Researcher: How does a nanobody grip a helix where small alanines lie among acidic side chains, with aromatic and basic residues on the strands alongside? That is the problem posed by this site on an aminomethyltransferase folate-binding domain-containing protein from Alphaproteobacteria.

The target sequence is MDFVKRDPPRRFTVGAAGQIELSDCGTVRLDADEQVTFHSVSGGTETAFDVTRKSFGYYASNSLNGTLPRQGLRPALCRNEAHGLLYMLFVEKGKEADYAAYLDAEGMVHLGWLDAINAMRFPAQKP

The starting nanobody is DVQLQASGGGSVQAGGSLRLSCVASQNLDSFFWMGWYRQVPGSQRERVALIAGGSINYAGSVEGRFTISRDNAKNSIYLQMNNLKPEDSAVYYCRASIQRPYWGQGTQVTVSS

Predicted complex (target, then binder):
């Protein structure tokens, strides 16, 4: 695998009001069957997930209802209501209210948890 | 469909306390998140506190002074507001979301110097 680090990072803004600044830190290039671990420590809590390159594409994460939750992350599906686009987000266990605050501020709605797909609900449909 | 009724607002001197209540028309476990927002006329609503599952998010301006809680038996959430300041004067709304968010009707809080 090859990592092209950008140092210093390129900064740019996103979000509905352009208030979110991001740092573009570089590019990871993976060949087939190569894997990278994304890791974070916050308040003494570690979270991680793996991305694996395959010849057909990527495993975008570990198993959603197995390893990913054991690594402290819960996979959510949400939709931006302004344009209807869908996003998969990994929410740290214990930060669900921070996630809810972010969604509400960005005009997004929580569609469901992908680790509990049998309990997932799409936008309300009346019987 | 979802009804949220806020109450407990009123007038209080700076440094005082108030407790807001919001009664939902259905079981609190049916919501993904619930919380409180506030709005001063001419401004956008601002988040005060949210509860989702066992986690809580407070706005920085109220952390340490306000406490959100819930009582599933009464289908209610509460906002305990201590050490109130004039800048806390606003209409306070409860808000909850299953998949889409719902608003309560609001309750006025006025804090005088």
């Amino acid at each position: 695998m090859d990592f092209v680090k950008r140092d210093p990072p390129r900064r740019f803004t996103v979000g509905a009001a352009g208030q979110i600044e991001l740092s573009d830190c570089g590019t990871v290039r993976l060949d087939a069957d190569e894997q990278v671990t994304f890791h974070s420590v916050s308040g003494g809590t570690e979270t991680a997930f793996d991305v694996t390159r395959k010849s057909f594409g990527y495993y975008a994460s570990n198993s959603l209802n197995g390893t990913l939750p054991r690594q402290g992350l819960r996979p959510a599906l949400c939709r931006n209501e302004a344009h209807g686009l869908l996003y998969m987000l990994f929410v740290e266990k214990g930060k669900e209210a921070d996630y809810a605050a972010y969604l509400d501020a960005e005009g997004m709605v929580h569609l469901g948890w992908l680790d509990a797909i049998n309990a997932m609900r799409f936008p309300a449909q009346k019987p | 469909d979802v009804q949220l009724q806020a109450s407990g607002g009123g007038s209080v001197q700076a440094g005082g306390s108030l407790r807001l209540s919001c009664v939902a028309s259905q079981n609190l476990d049916s919501f993904f998140w619930m919380g409180w927002y506030r709005q001063v006329p001419g401004s956008q609503r601002e988040r005060v506190a949210l509860i989702a599952g066992g986690s809580i998010n407070y706005a920085g301006s109220v952390e340490g002074r306000f406490t959100i809680s819930r009582d599933n038996a009464k289908n209610s959430i509460y906002l305990q507001m201590n050490n109130l300041k004039p800048e806390d004067s606003a209409v306070y709304y409860c808000r909850a979301s299953i998949q889409r968010p719902y608003w309560g009707q609001g309750t006025q809080v006025t804090v005088s110097s």

Modeller: All structures and binding effects here are computed, not measured. Numbering runs sequentially along each chain, without an antibody scheme. Each step modifies the baseline, the best design so far.

Researcher: What comes of L to R at position 50 and I to F at position 56, both in CDR2?

Modeller: The variant is predicted to bind far more weakly. Binder L50 rests on target A100 and A101, while I56 only grazes A97. No reliable complex emerges, but a long, charged side chain plausibly suits those alanines poorly.

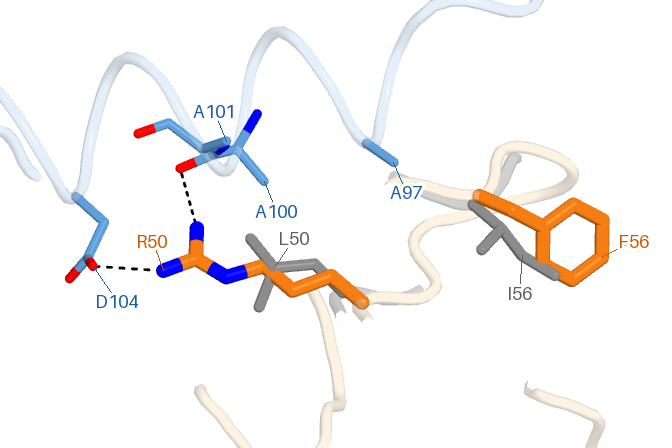
L to R at position 50 and I to F at position 56 near target A97, A100 and A101, with old side chains gray, new ones orange and target residues blue. The close-ups each come from a single predicted structure, whose polar contacts are dashed; the text counts only contacts that most of the models share.

Researcher: And F to L at position 32, in CDR1, with L to T at position 50?

Modeller: That is a much poorer predicted binder. Binder F32 spans target Y99, A100, H110 and W113. Both substitutions remove nonpolar surface, though with the placement uncertain, neither can be singled out.

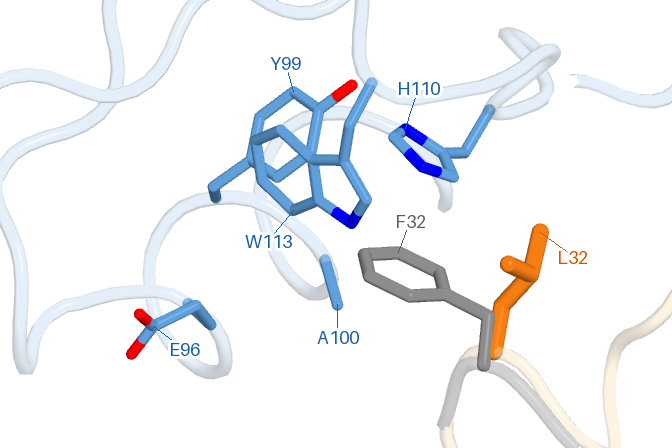
F to L at position 32, overlaid on the baseline pose, near target Y99, H110 and W113.

Researcher: What about F to P at position 32 and W to Y at position 33?

Modeller: Together they are expected to reduce affinity. Binder P32 retains only target H110, and Y33 keeps A100 but loses W33's contact with D104. Small gains elsewhere apparently cannot replace the larger rings.

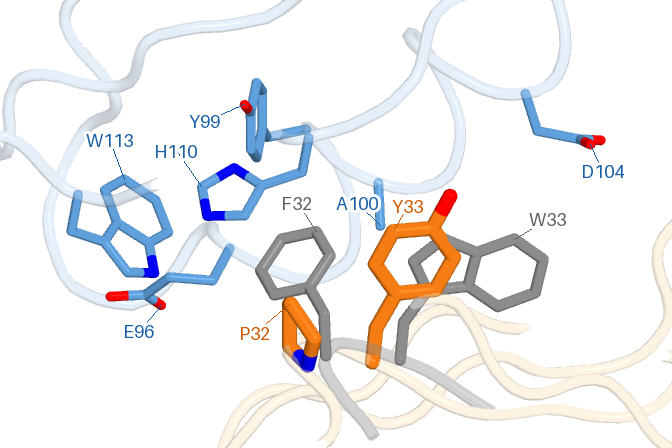
F to P at position 32 and W to Y at position 33 near target A100, D104 and H110.

Researcher: Next, G to E at position 53, in CDR2, and I to D at position 98, in CDR3?

Modeller: This design is predicted to bind more tightly and becomes the baseline. Binder G53 has no lasting contact, whereas E53 forms a salt bridge with target R74 and a hydrogen bond to W113, despite the nearby negative E96. Binder position 98 only brushes target H110 either way, so E53 is the likelier cause, though it is not isolated.

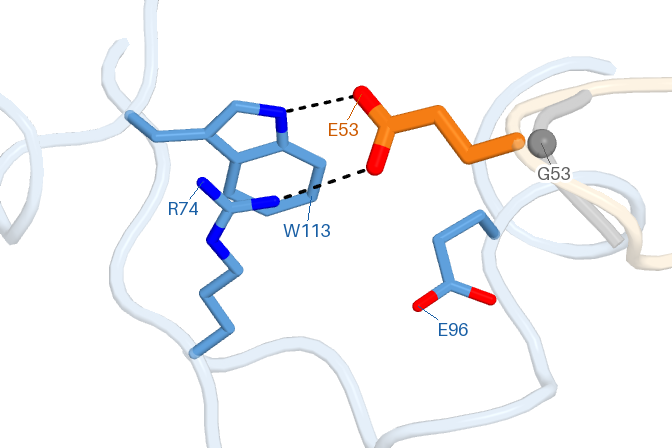
G to E at position 53 near target R74, E96 and W113.

Researcher: How do F to Y at position 32 and E to D at position 53 fare?

Modeller: They give a poorer predicted binder. Binder Y32 keeps target H110 and hydrogen-bonds to the L111 backbone, but leaves Y99, A100 and W113, while binder W33 shifts its contacts. D53, one carbon shorter, seems unable to reach target R74 or W113.

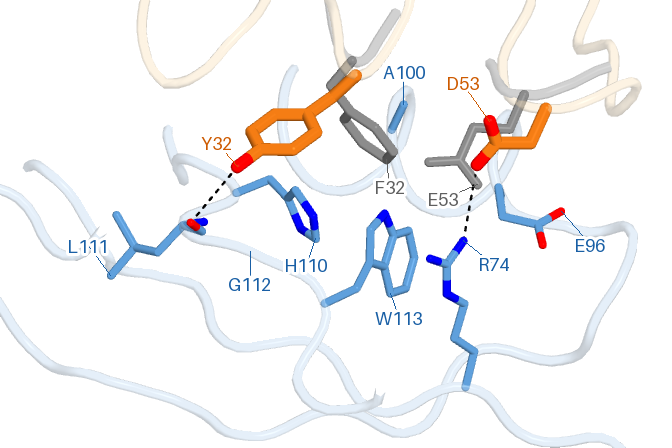
F to Y at position 32 and E to D at position 53 near target R74, H110, L111 and W113.

Researcher: What of I to F at position 56 with Q to I at position 99?

Modeller: Predicted affinity is essentially unchanged, so the baseline stays. Binder position 56 remains peripheral, and I99 trades Q99's packing against target L111 for glancing contacts along that strand. Both positions appear to have some latitude.

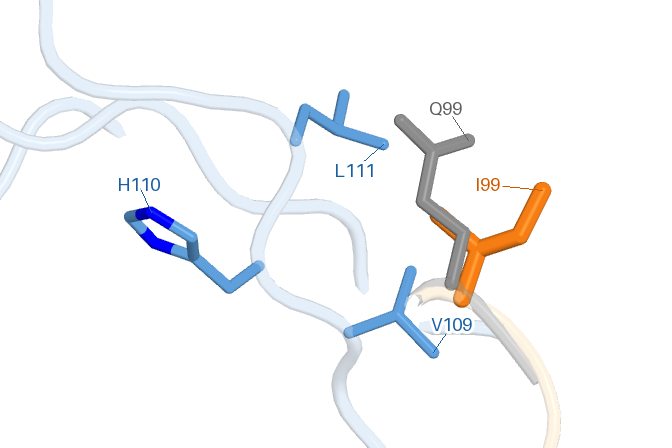
Q to I at position 99 near target V109, H110 and L111.

Researcher: And A to V at position 52 with N to T at position 57?

Modeller: The result is expected to bind about as well, and is not kept. Binder V52 still lies against target E96 and A97, and T57 preserves the hydrogen bond to target D98. Binder R47 gains a salt bridge with target D104 while binder E53 loses its hydrogen bond to W113, perhaps an even trade.

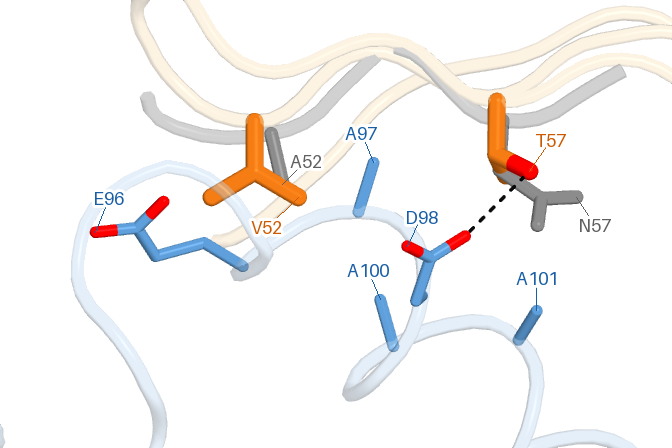
A to V at position 52 and N to T at position 57 near target E96, A97 and D98.

Researcher: What follows from L to Y at position 50 and S to V at position 55?

Modeller: A large reduction in affinity is expected. Binder S55 hydrogen-bonds to target E96 and the backbone at the helix's start, which valine's side chain cannot do. Tyrosine may also crowd target A100 and A101, but there is no dependable structure to check.

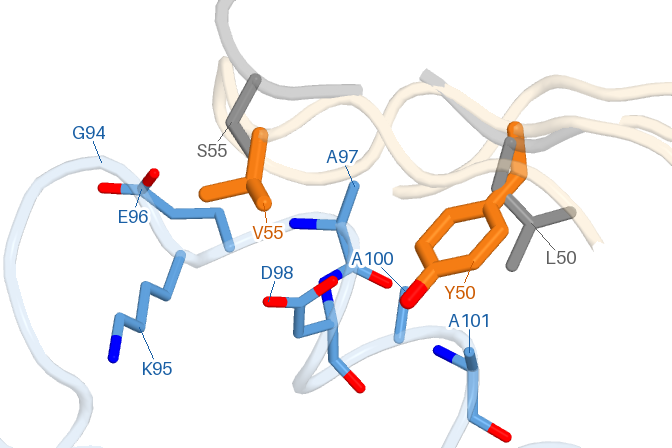
L to Y at position 50 and S to V at position 55, overlaid on the baseline pose, near target E96, A97, A100 and A101.

Researcher: How about F to V at position 32 and A to P at position 52?

Modeller: This is expected to be a far weaker binder, and its placement is unresolved. Valine probably cannot cover the target's aromatic patch, and proline may distort CDR2 where it meets target E96 and A97.

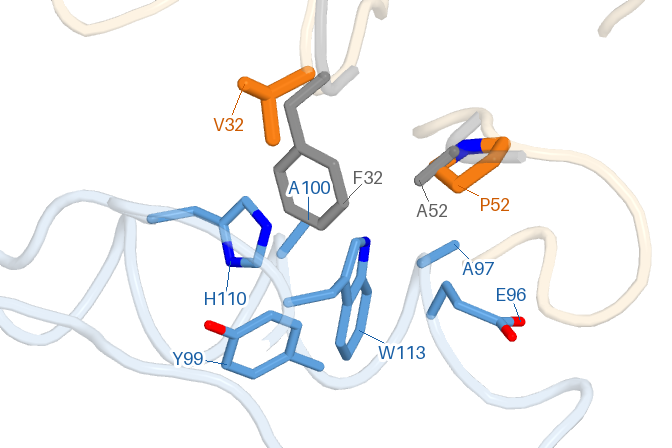
F to V at position 32 and A to P at position 52, overlaid on the baseline pose, near target E96, A97, Y99 and W113.

Researcher: Then A to D at position 52 with D to M at position 98?

Modeller: The pair is predicted to bind much more weakly. Binder position 98 has little target contact to lose, whereas D52 would put a negative charge beside target E96. Repulsion is plausible, though no convincing complex supports it.

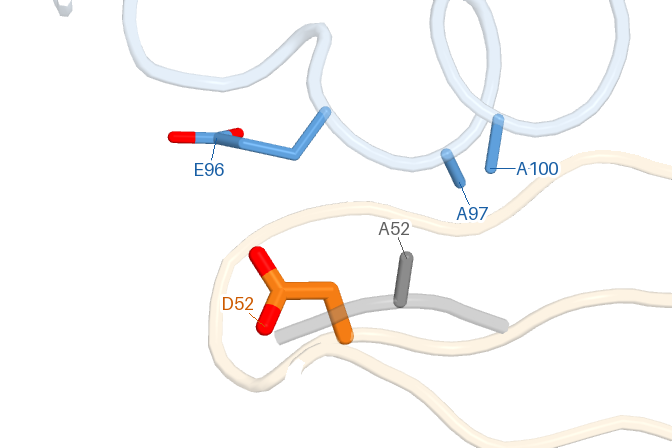
A to D at position 52 near target E96, A97 and A100.

Researcher: What about L to I at position 50 and S to T at position 55?

Modeller: These are expected to enhance affinity, and both enter the baseline. Binder I50 adds target A97 to its contacts with A100 and A101. T55 stays against target G94 and bonded to the A97 backbone, but gives up serine's bonds to E96. Fuller coverage of the alanines may explain the gain.

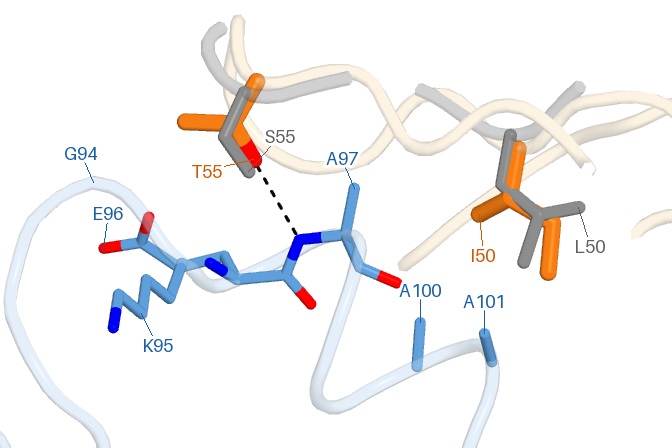
L to I at position 50 and S to T at position 55 near target G94, A97, A100 and A101.

Researcher: And I to L at position 50 with R to Q at position 95, in CDR3?

Modeller: That makes a poorer predicted binder. Binder L50 lets go of target A97, and neutral Q95 cannot reproduce R95's salt bridge with target D104. Either loss could matter.

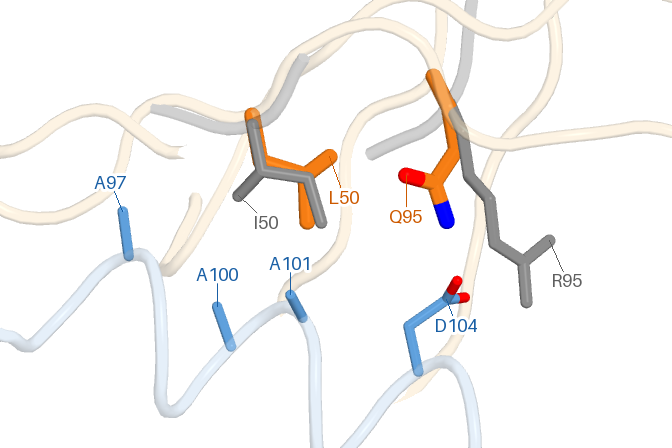
I to L at position 50 and R to Q at position 95 near target A97 and D104.

Researcher: How does F to L at position 32 combine with E to D at position 53?

Modeller: The combination is predicted to bind far more weakly. Binder L32 holds only target H110. D53 loses target R74 and W113 yet stays beside E96, seemingly keeping the repulsion without the compensation.

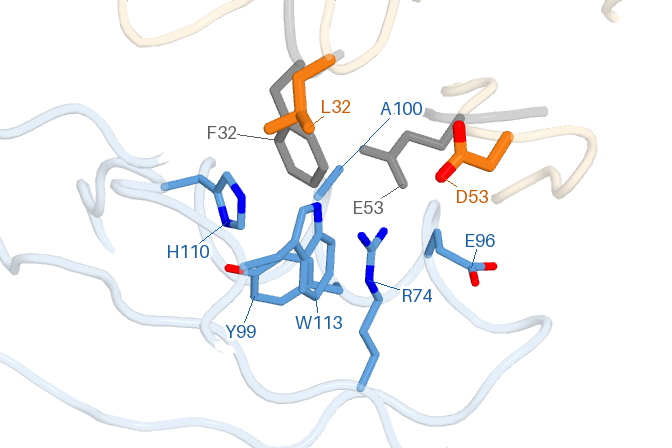
F to L at position 32 and E to D at position 53 near target R74, E96, H110 and W113.

Researcher: What about E to D at position 53 with I to P at position 56?

Modeller: Affinity is expected to fall sharply. Binder D53 again misses target R74 and W113. P56 hardly meets the target, so any cost from it, perhaps backbone strain, is not evident in the contacts.

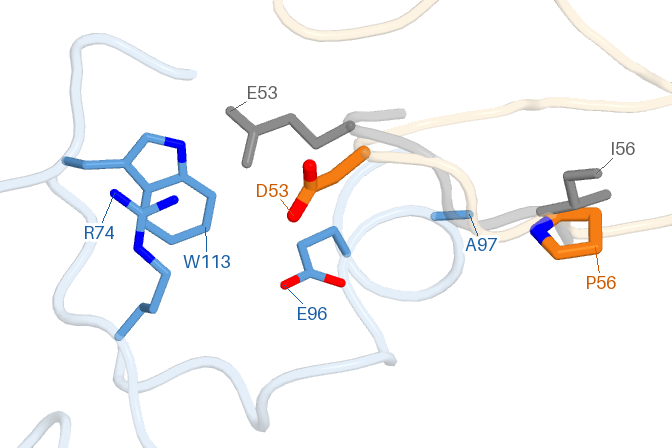
E to D at position 53 and I to P at position 56 near target R74, E96, A97 and W113.

Researcher: And F to L at position 32 with Q to L at position 99?

Modeller: This is a much poorer predicted binder. Binder L99 reaches target R121, F122 and P123 but drops Q99's hydrogen bond to the L111 backbone. Binder L32 retains just target H110, and binder E53 disengages from W113. The new contacts apparently do not offset these losses.

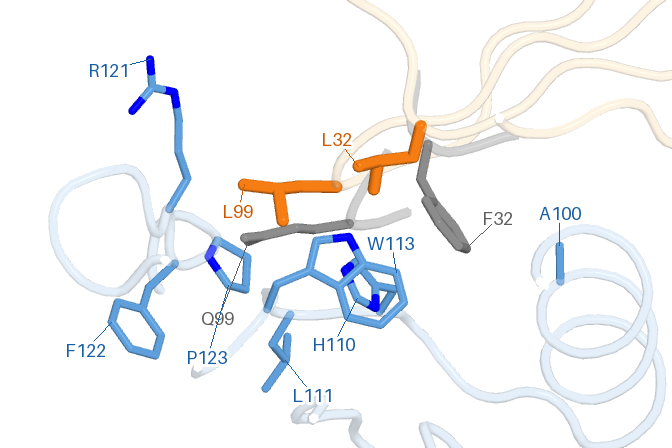
F to L at position 32 and Q to L at position 99 near target H110, L111, W113 and F122.

Researcher: What do N to Y at position 57 and R to Y at position 95 do?

Modeller: They are expected to reduce affinity greatly. Binder N57 hydrogen-bonds to target D98, and binder R95 pairs with D104. Bulky, neutral rings probably disrupt those interactions, although the variant cannot be placed with confidence.

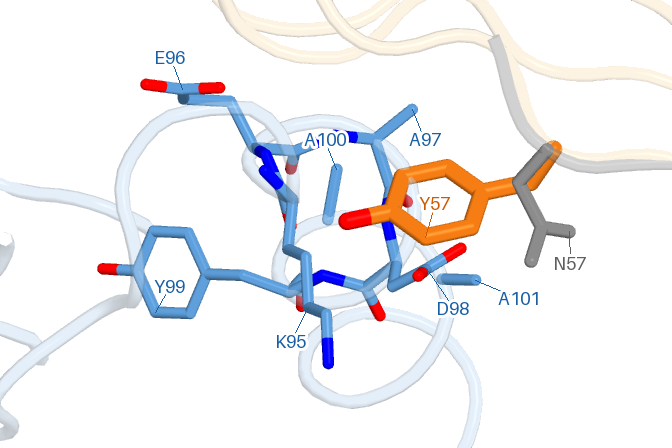
N to Y at position 57, overlaid on the baseline pose, near target A97 and D98.

Researcher: Which design is best overall?

Modeller: The one carrying binder I50, E53, T55 and D98. It is predicted to bind far more tightly than the start, with a confidently modelled interface.

Its sequence is DVQLQASGGGSVQAGGSLRLSCVASQNLDSFFWMGWYRQVPGSQRERVAIIAEGTINYAGSVEGRFTISRDNAKNSIYLQMNNLKPEDSAVYYCRASDQRPYWGQGTQVTVSS

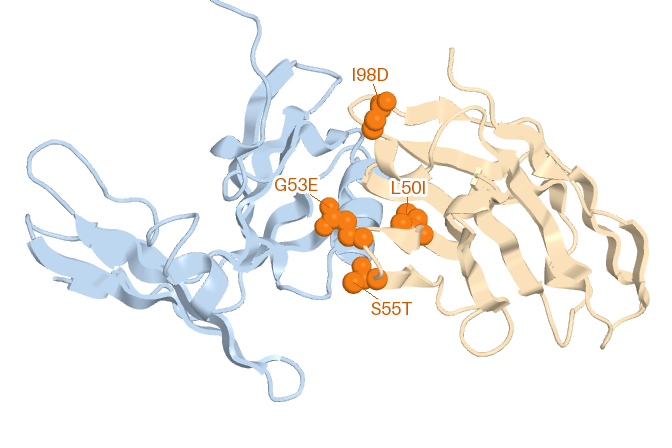
The final complex, with the target pale blue, the binder pale orange and side chains differing from the start as orange spheres.

Researcher: So what does this target want?

Modeller: The predictions favor binder F32 across target Y99, A100, H110 and W113, with W33 alongside. Over the target's alanines they favor branched, nonpolar I50 and a small nonpolar residue at binder position 52. Polar anchors surround this core: binder E53, long enough to reach target R74; a hydroxyl at binder position 55 for the helix backbone; a compact hydrogen-bonding residue at binder position 57 for target D98; and binder R95 and Y37 for target D104.

Because substitutions come in pairs, individual blame remains an inference. Still, the predictions argue against replacing binder F32, shortening E53 or removing R95's charge, against polar or bulky residues at position 50, and against proline or an acid at position 52.